The site on this target, a bacterial GIY-YIG nuclease family protein, poses a familiar chemical problem: its mostly helical surface mixes small nonpolar side chains with charged and polar ones. A binder has to cover the former while leaving the latter access to water or a suitable partner. Every structure and binding outcome here is computed, and nothing is measured.

Target sequence: MSKSGNEGSDSETRCWSVYVLLCRGGSYYTGIAKDVAARFEKHRQGKGAAYTRINPPEKLLYQENGLTRPEALVREAQIKSMPRRKKEELVREK

Starting minibinder, 79 residues: QLVPFPKGRVVKDVYVDVQREGKRYTLYLIFFFEDDEDDVVPQIVKNISRDFAIRVLRQLLRKFPGKVKFLKSKFLKLQ

This is the structural model for those sequences.
Amino acid sequence: MSKSGNEGSDSETRCWSVYVLLCRGGSYYTGIAKDVAARFEKHRQGKGAAYTRINPPEKLLYQENGLTRPEALVREAQIKSMPRRKKEELVREK
Amino acid sequence: QLVPFPKGRVVKDVYVDVQREGKRYTLYLIFFFEDDEDDVVPQIVKNISRDFAIRVLRQLLRKFPGKVKFLKSKFLKLQ
């Protein structure tokens, strides 16, 4: 492959989402994906992450769309760093 | 160095988000590397003063010239 320009500019494409799942036992799981529905299905199959294999997802609680990959990664980090109470507020407010 | 930034790999880009909560700041730093675009390193500098945040951002800009990109949210003004 002699040209790399297309892949190098993926950071400006707004096809990423951040999402929050309710998992078995009441825990929250935060991730990013281009296709949240497909990613949620992978989690349900036990192929998404070690955490969601042990704590199967029950419901998609929250989704923010239209992010670039760097924006989604930052937002994921922000949500993961929230105490539970703030995550509950986020999910309730939409 | 005020905050230990990644070393031993060539940093391609650093994306920065600055969040303000009252008089305290939290910096979200996402490091991308030239050798593996999928291996990102997040670093969170949480609940710091404005002055400390400015110092961290100046260190970041000095260490990674031309590679630091601020996300759409707030921009910390450097004095």
């Amino acid at each position: 492959m002699s040209k790399s320009g297309n892949e190098g500019s993926d950071s400006e494409t707004r096809c990423w989402s951040v999402y929050v799942l309710l998992c078995r036992g009441g825990s929250y799981y935060t991730g990013i994906a281009k296709d949240v529905a497909a990613r949620f299905e992978k989690h349900r199959q036990g192929k998404g992450a070690a955490y969601t294999r042990i704590n199967p997802p029950e419901k998609l609680l929250y989704q923010e769309n239209g992010l670039t990959r760097p924006e989604a990664l930052v937002r994921e980090a922000q949500i993961k760093s929230m105490p539970r109470r703030k995550k509950e507020e986020l999910v309730r407010e939409k | 160095q005020l905050v230990p930034f990644p070393k031993g790999r060539v940093v391609k880009d650093v994306y920065v988000d600055v969040q303000r909560e009252g008089k305290r700041y939290t910096l979200y730093l996402i490091f991308f590397f030239e050798d593996d675009e999928d291996d990102v390193v997040p670093q969170i500098v949480k609940n710091i003063s404005r002055d400390f945040a400015i110092r961290v951002l100046r260190q970041l800009l000095r260490k990674f010239p031309g590679k630091v990109k601020f996300l759409k949210s707030k921009f910390l003004k450097l004095q």

At the start, binder strand residues Y15, D17, Y28, I30 and F32 face the target's P70, L73, V74, A77 and Q78. Binder loops contribute E37, V40 and L71. Each trial is compared with the parent, the best design so far. Residues belong to the binder unless marked as the target's.

## Trial 1: positions 15 and 38

The Y15->V, D38->V variant is predicted to bind far less strongly than the parent. In the parent, Y15 rests against target P70, while loop residue D38 only grazes target R69. Valine may be too short to replace the ring, but the variant cannot be placed reliably, and either replacement could be responsible.

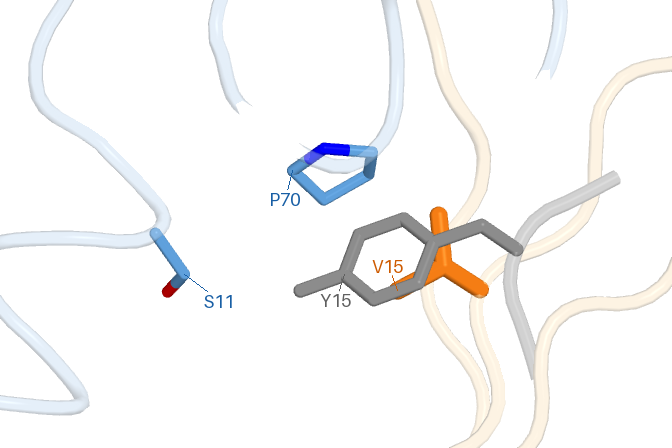
Y15->V near target S11 and P70, with the old side chain gray, the new one orange and target residues blue. These views use one predicted model apiece and draw its polar contacts as dashes; the text counts only contacts that most of the models share.

## Trial 2: positions 15 and 28

If Y15->M and Y28->F are made, binding is likely to be much poorer. Methionine removes the ring beside target P70. Phenylalanine keeps a ring where Y28 covers target V74, A77 and Q78, but lacks the hydroxyl for a hydrogen bond to target S81. With no dependable binding arrangement, both explanations remain tentative.

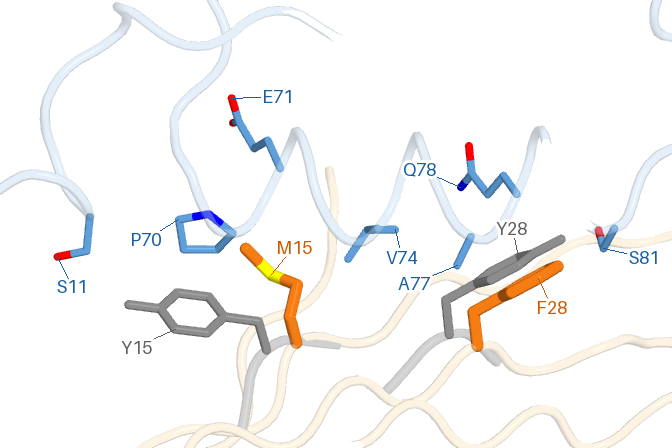
Y28->F and Y15->M, with target P70, V74, A77, Q78 and S81.

## Trial 3: positions 17 and 75

D17->F with F75->H is computed to be far better than the parent. D17 touches target V74 and hydrogen-bonds to target Q78. F17 keeps only the valine contact, which plausibly suits a nonpolar ring better than a carboxylate, and Q19 now bonds to target Q78. In the loop, H75 reaches target L67 where F75 had no stable contact. L76 gains target R75, and L71 loses target V74. The credit cannot be divided, and both replacements enter the new parent.

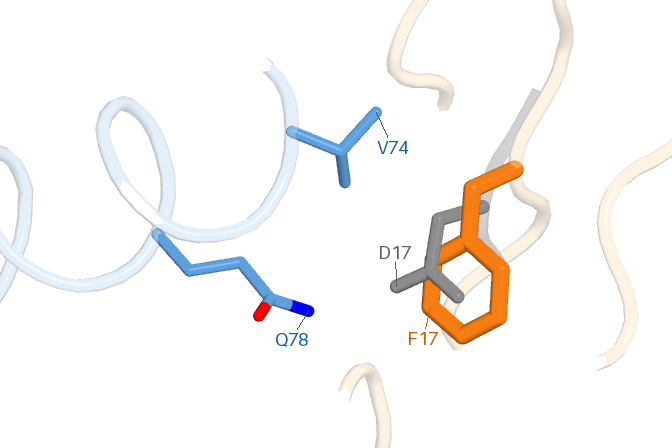
D17->F beside target V74 and Q78.

## Trial 4: positions 21 and 28

With E21->Q and Y28->L, the binder is expected to bind far less tightly. E21, on the first strand, has no lasting target contact, so suspicion falls on losing the Y28 ring over target V74, A77 and Q78. The variant's placement is too uncertain to confirm this.

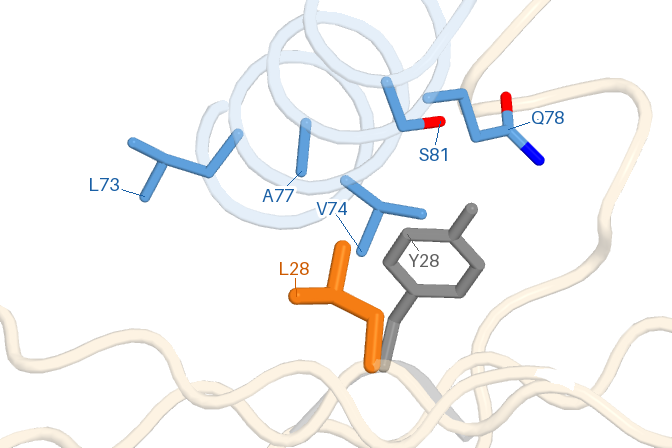
Y28->L laid onto the parent's pose, with target L73, V74, A77, Q78 and S81.

## Trial 5: positions 15 and 44

The binder bearing Y15->F and I44->Y underperforms the parent in prediction. F15 keeps target P70 and adds target S11. On the third strand, Y44 turns a marginal contact with target A77 into a firm one and hydrogen-bonds to the backbone of target L73. However, E37 loses its backbone hydrogen bond to target R69, and D38 approaches the like charge of target D10. These costs may outweigh the gains.

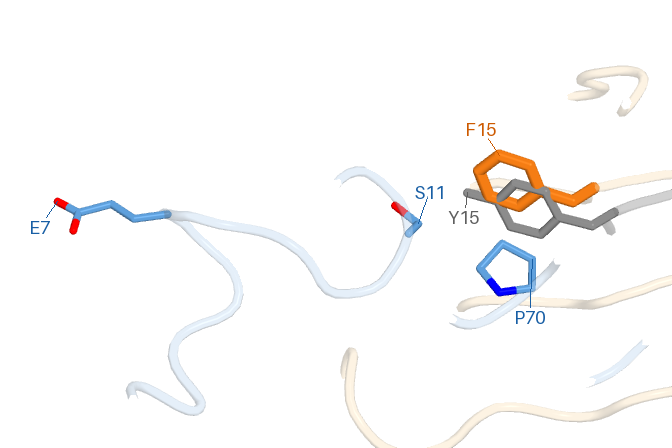
Y15->F with target E7, S11 and P70.

## Trial 6: positions 13 and 40

For D13->E with V40->F, modelled binding is weaker than the parent's. E13 escapes the like-charge approach of D13 to target E7. F40 retains the valine's contact with target L73 and also reaches target M1 and K3. The contacts do not explain the decline, though a chain end may be too mobile to offer much support.

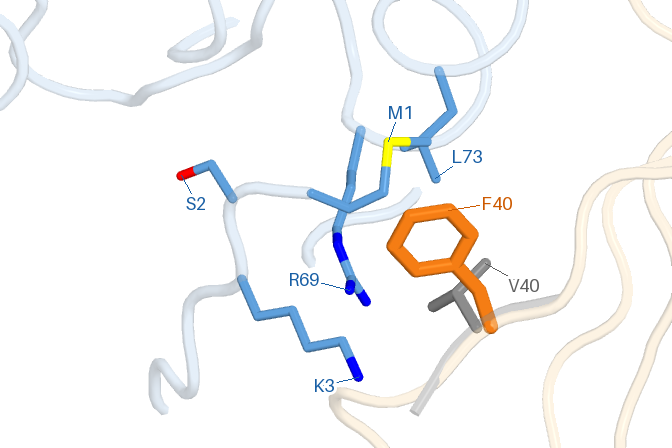
V40->F with target M1, K3, R69 and L73.

## Trial 7: positions 46 and 71

If K46->Y and L71->M are made, binding is likely to be comparable. Position 46 stays at the margin, brushing target S81 and now target A77. Flexible M71 keeps the leucine's contacts with target P70 and E71 and adds target V74. The extra contact brings no clear predicted benefit, and the parent stays.

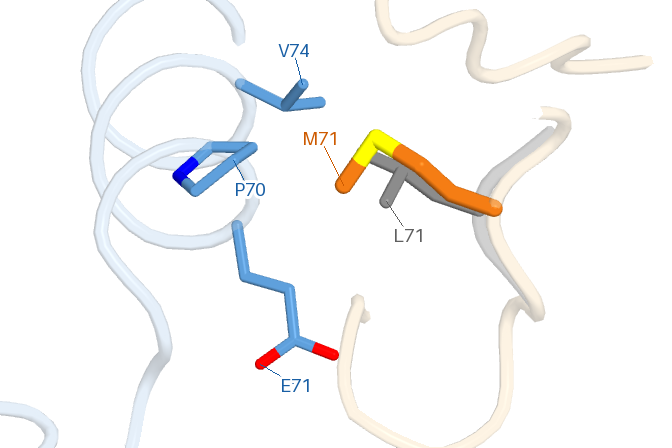
L71->M with target P70, E71 and V74.

## Trial 8: positions 28 and 38

Y28->V with D38->W comes out roughly equivalent to the parent in prediction. V28 retains target V74 but gives up target A77 and Q78. W38 lies against target W16 and R69, which the aspartate hardly engaged. K46 gains a hydrogen bond to the backbone of target S81, and H75 gains one to target R14. These additions may offset the lost ring, so tyrosine is not indispensable in every setting. Neither replacement is kept.

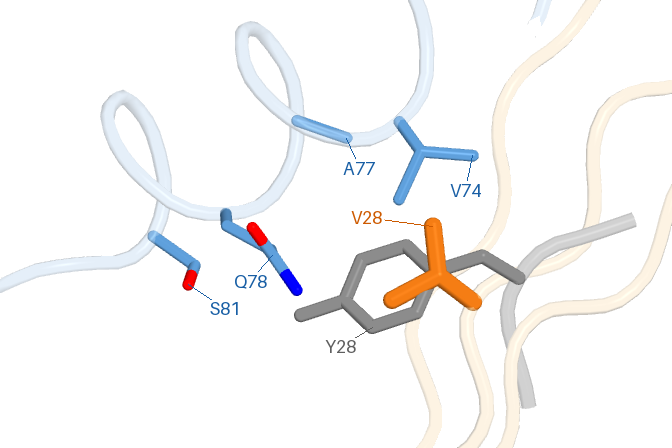
Y28->V with target V74, A77, Q78 and S81.

## Trial 9: positions 37 and 76

With E37->P and L76->M, the binder is expected to bind less tightly. P37 preserves the backbone hydrogen bond to target R69, though proline restricts the loop and removes a negative charge. M76 keeps target E71 and V74 but loses the leucine's contact with target R75 and its backbone hydrogen bond to target Q78. That loss is a plausible cause, although it is not isolated.

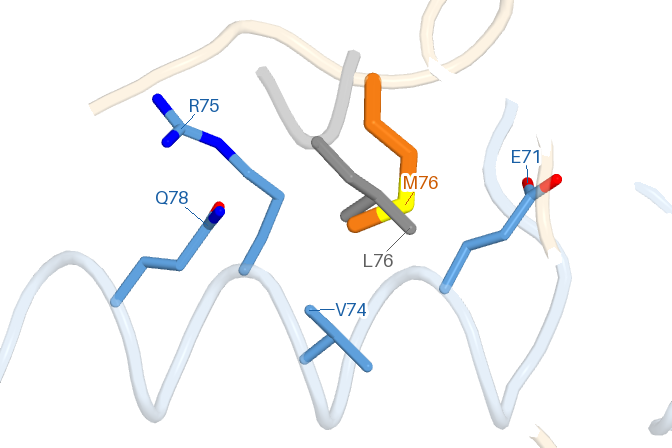
L76->M with target E71, V74, R75 and Q78.

## Trial 10: positions 17 and 38

The binder bearing F17->H and D38->W is predicted to perform much like the parent. H17 meets target V74 as phenylalanine does. W38 again lies against target W16 and R69, here with a backbone hydrogen bond to the arginine. Either a more polar ring suffices at 17, or tryptophan masks its cost. The parent is unchanged.

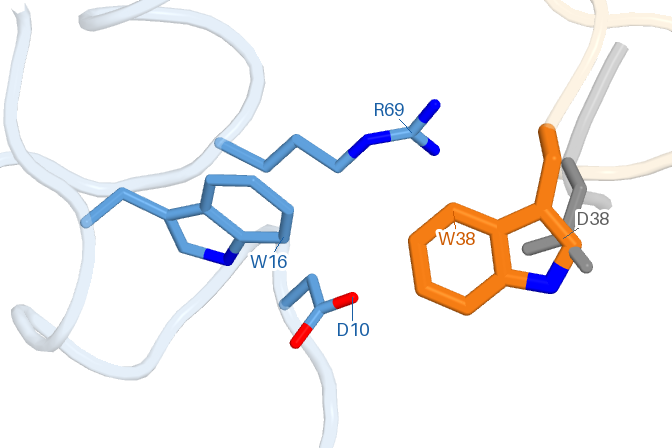
D38->W with target D10, W16 and R69.

## Trial 11: positions 28 and 46

The Y28->L, K46->S variant is predicted to bind far less strongly, and its position on the target is unresolved. K46 only skims target S81 in the parent, whereas Y28 spans three target residues. Leucine has now accompanied two large declines with different partners, suggesting that it substitutes poorly at 28. Size alone cannot be the reason, given the valine in trial 8.

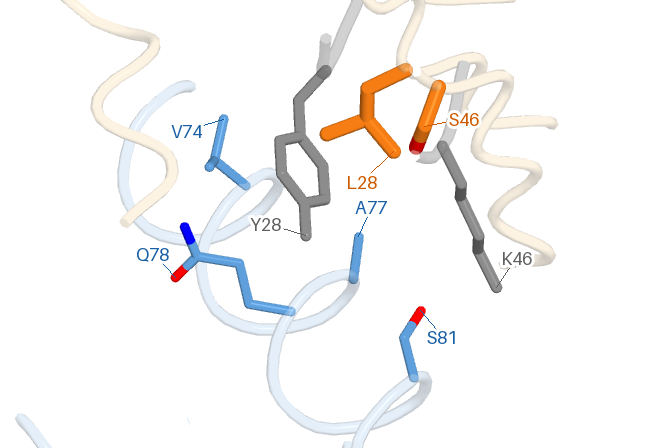
Y28->L and K46->S, with target V74, A77, Q78 and S81.

## Trial 12: positions 30 and 38

If I30->V and D38->E are made, binding is likely to be better. I30 sits against target L73 and V74, while the shorter V30 only brushes them, and P42 now meets target L73. Trimming the side chain may let the sheet settle differently. E38 keeps the negative charge with longer reach, yet still only grazes target R69. Both replacements pass into the new parent.

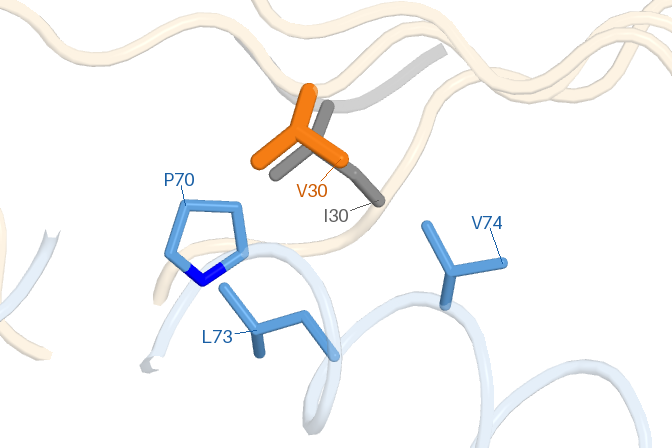
I30->V with target P70, L73 and V74.

## Trial 13: positions 38 and 77

E38->D with K77->N is computed to be worse than the parent. Position 77, in a loop, has no lasting target contact either way, and both acids at 38 remain marginal to target R69. V30 engages target L73 while P42 loses it. This hints that V30 alone does not account for the previous gain.

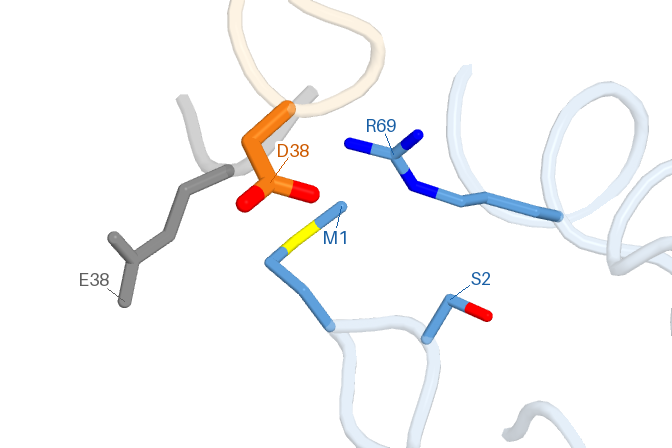
E38->D with target M1, S2 and R69.

## Trial 14: positions 36 and 38

With D36->N and E38->D, the binder is expected to bind less tightly. Neither residue at loop position 36 holds a target contact, and target L73 again passes from P42 to V30. The shared replacement points to glutamate being preferable to aspartate at 38, although their faint contacts with target R69 do not show why.

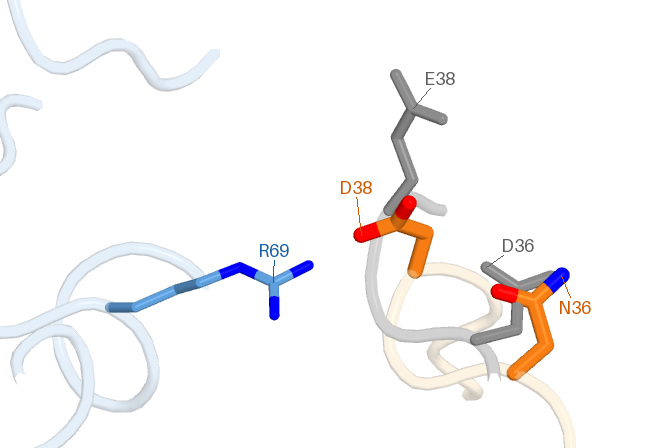
E38->D and D36->N near target R69.

## Trial 15: positions 28 and 37

The binder bearing Y28->F and E37->P falls far below the parent in predicted binding. F28 retains target V74, A77 and Q78, and P37 keeps the backbone bond to target R69. Elsewhere, P42 loses target L73 and L71 loses target E71, while V30 and I44 gain contacts. These modest shifts do not readily explain so large a drop.

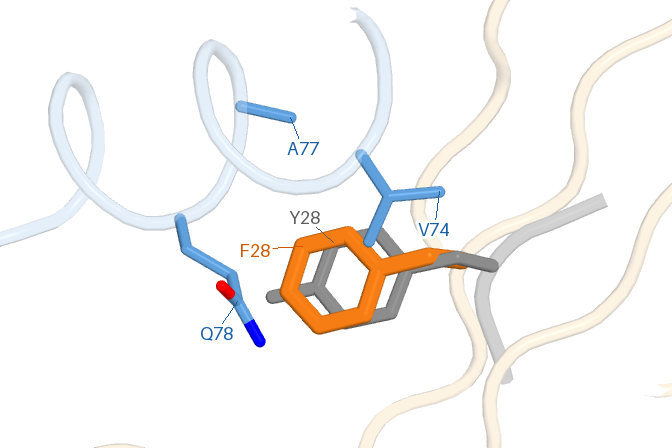
Y28->F with target V74, A77 and Q78.

## Trial 16: positions 38 and 40

For E38->D with V40->A, modelled binding is weaker than the parent's. D38 makes a backbone hydrogen bond to target R69, but alanine scarcely reaches target L73, which valine covered. P42 also loses that leucine, although V30 gains it. Thinner nonpolar cover may contribute, but the recurring aspartate prevents a clean attribution.

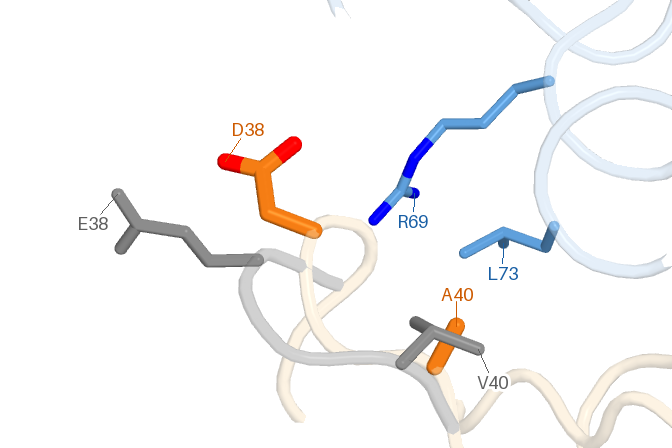
V40->A and E38->D, with target R69 and L73.

## Trial 17: positions 32 and 38

If F32->K and E38->D are made, binding is likely to be much poorer. F32 lies across target R69, P70 and L73. Lysine gives up that cover and brings a positive charge close to the arginine. The binder shifts: D38 forms a salt bridge with target R39, while Y15 loses target P70, Q19 its bond to target Q78, and Y28 target A77. Lost nonpolar contact and charge repulsion probably drive the rearrangement.

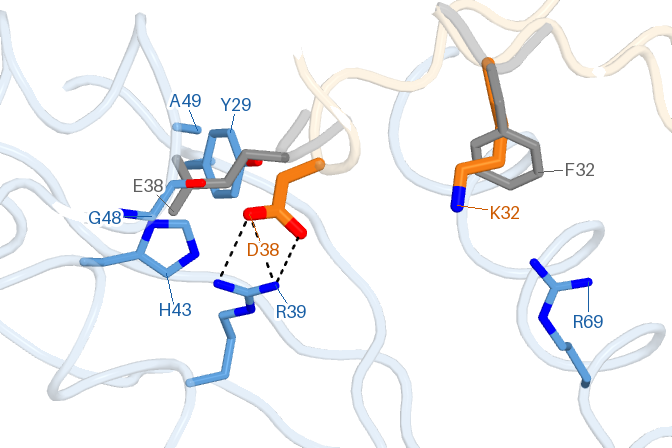
F32->K and E38->D, with the parent laid onto the new pose, near target Y29, R39 and R69.

## Trial 18: positions 28 and 38

Y28->F with E38->D is computed to be worse than the parent. F28 keeps the tyrosine's three contacts, D38 remains marginal to target R69, and target L73 once more passes from P42 to V30. The decline resembles most others involving E38->D, so the cost of losing the hydroxyl remains uncertain.

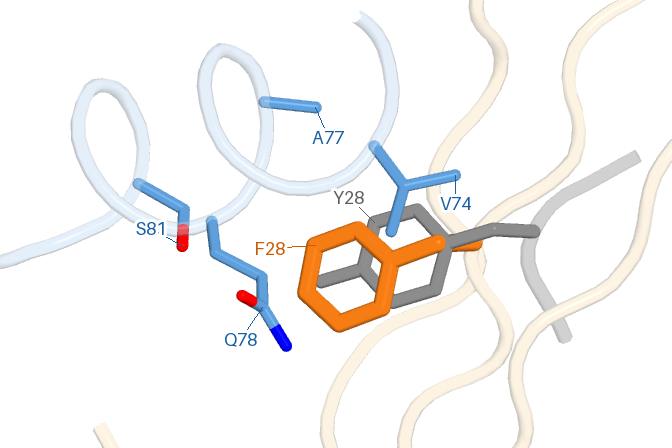
Y28->F beside target V74, A77, Q78 and S81.

## What the target asks of a binder

The best design comes from trial 12. It carries D17->F, I30->V, D38->E and F75->H, has a confidently modelled interface, and is predicted to bind far better than the start.

Final sequence: QLVPFPKGRVVKDVYVFVQREGKRYTLYLVFFFEDDEEDVVPQIVKNISRDFAIRVLRQLLRKFPGKVKFLKSKHLKLQ

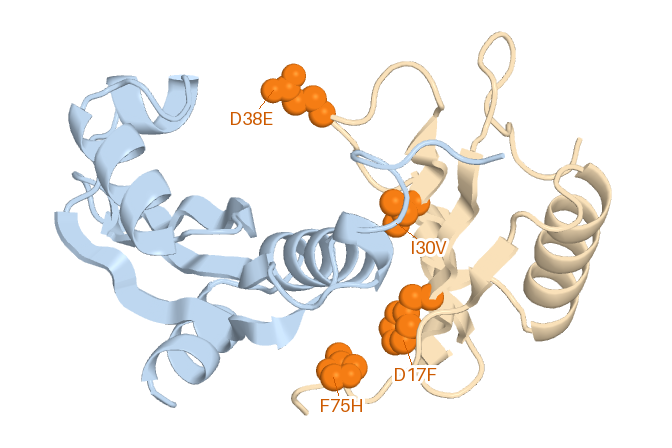
The final complex, with the target pale blue, the binder pale orange and side chains that differ from the start as orange spheres.

The predictions favor rings over the target's nonpolar patch: Y15 at target P70, F17 at target V74, Y28 across target V74, A77 and Q78, and F32 across target R69, P70 and L73. Histidine at 17 and valine at 28 appear tolerable, but each is seen only alongside W38. Around target L73, compact V30, V40 and P42 are favored, with V30 paired with E38.

At the rim, Q19 and the L76 backbone hydrogen-bond to target Q78, the E37 backbone to target R69, and H75 to target R14. L71 and L76 supply nonpolar cover around target E71.

The predictions argue against lysine at 32, leucine at 28 and a return to aspartate at 38. More tentatively, they disfavor replacing Y15 or L76, phenylalanine at 28, proline at 37, and enlarging or shrinking V40. Since every trial pairs two replacements, these preferences are inferences, and extra contacts alone are an unreliable guide to predicted binding.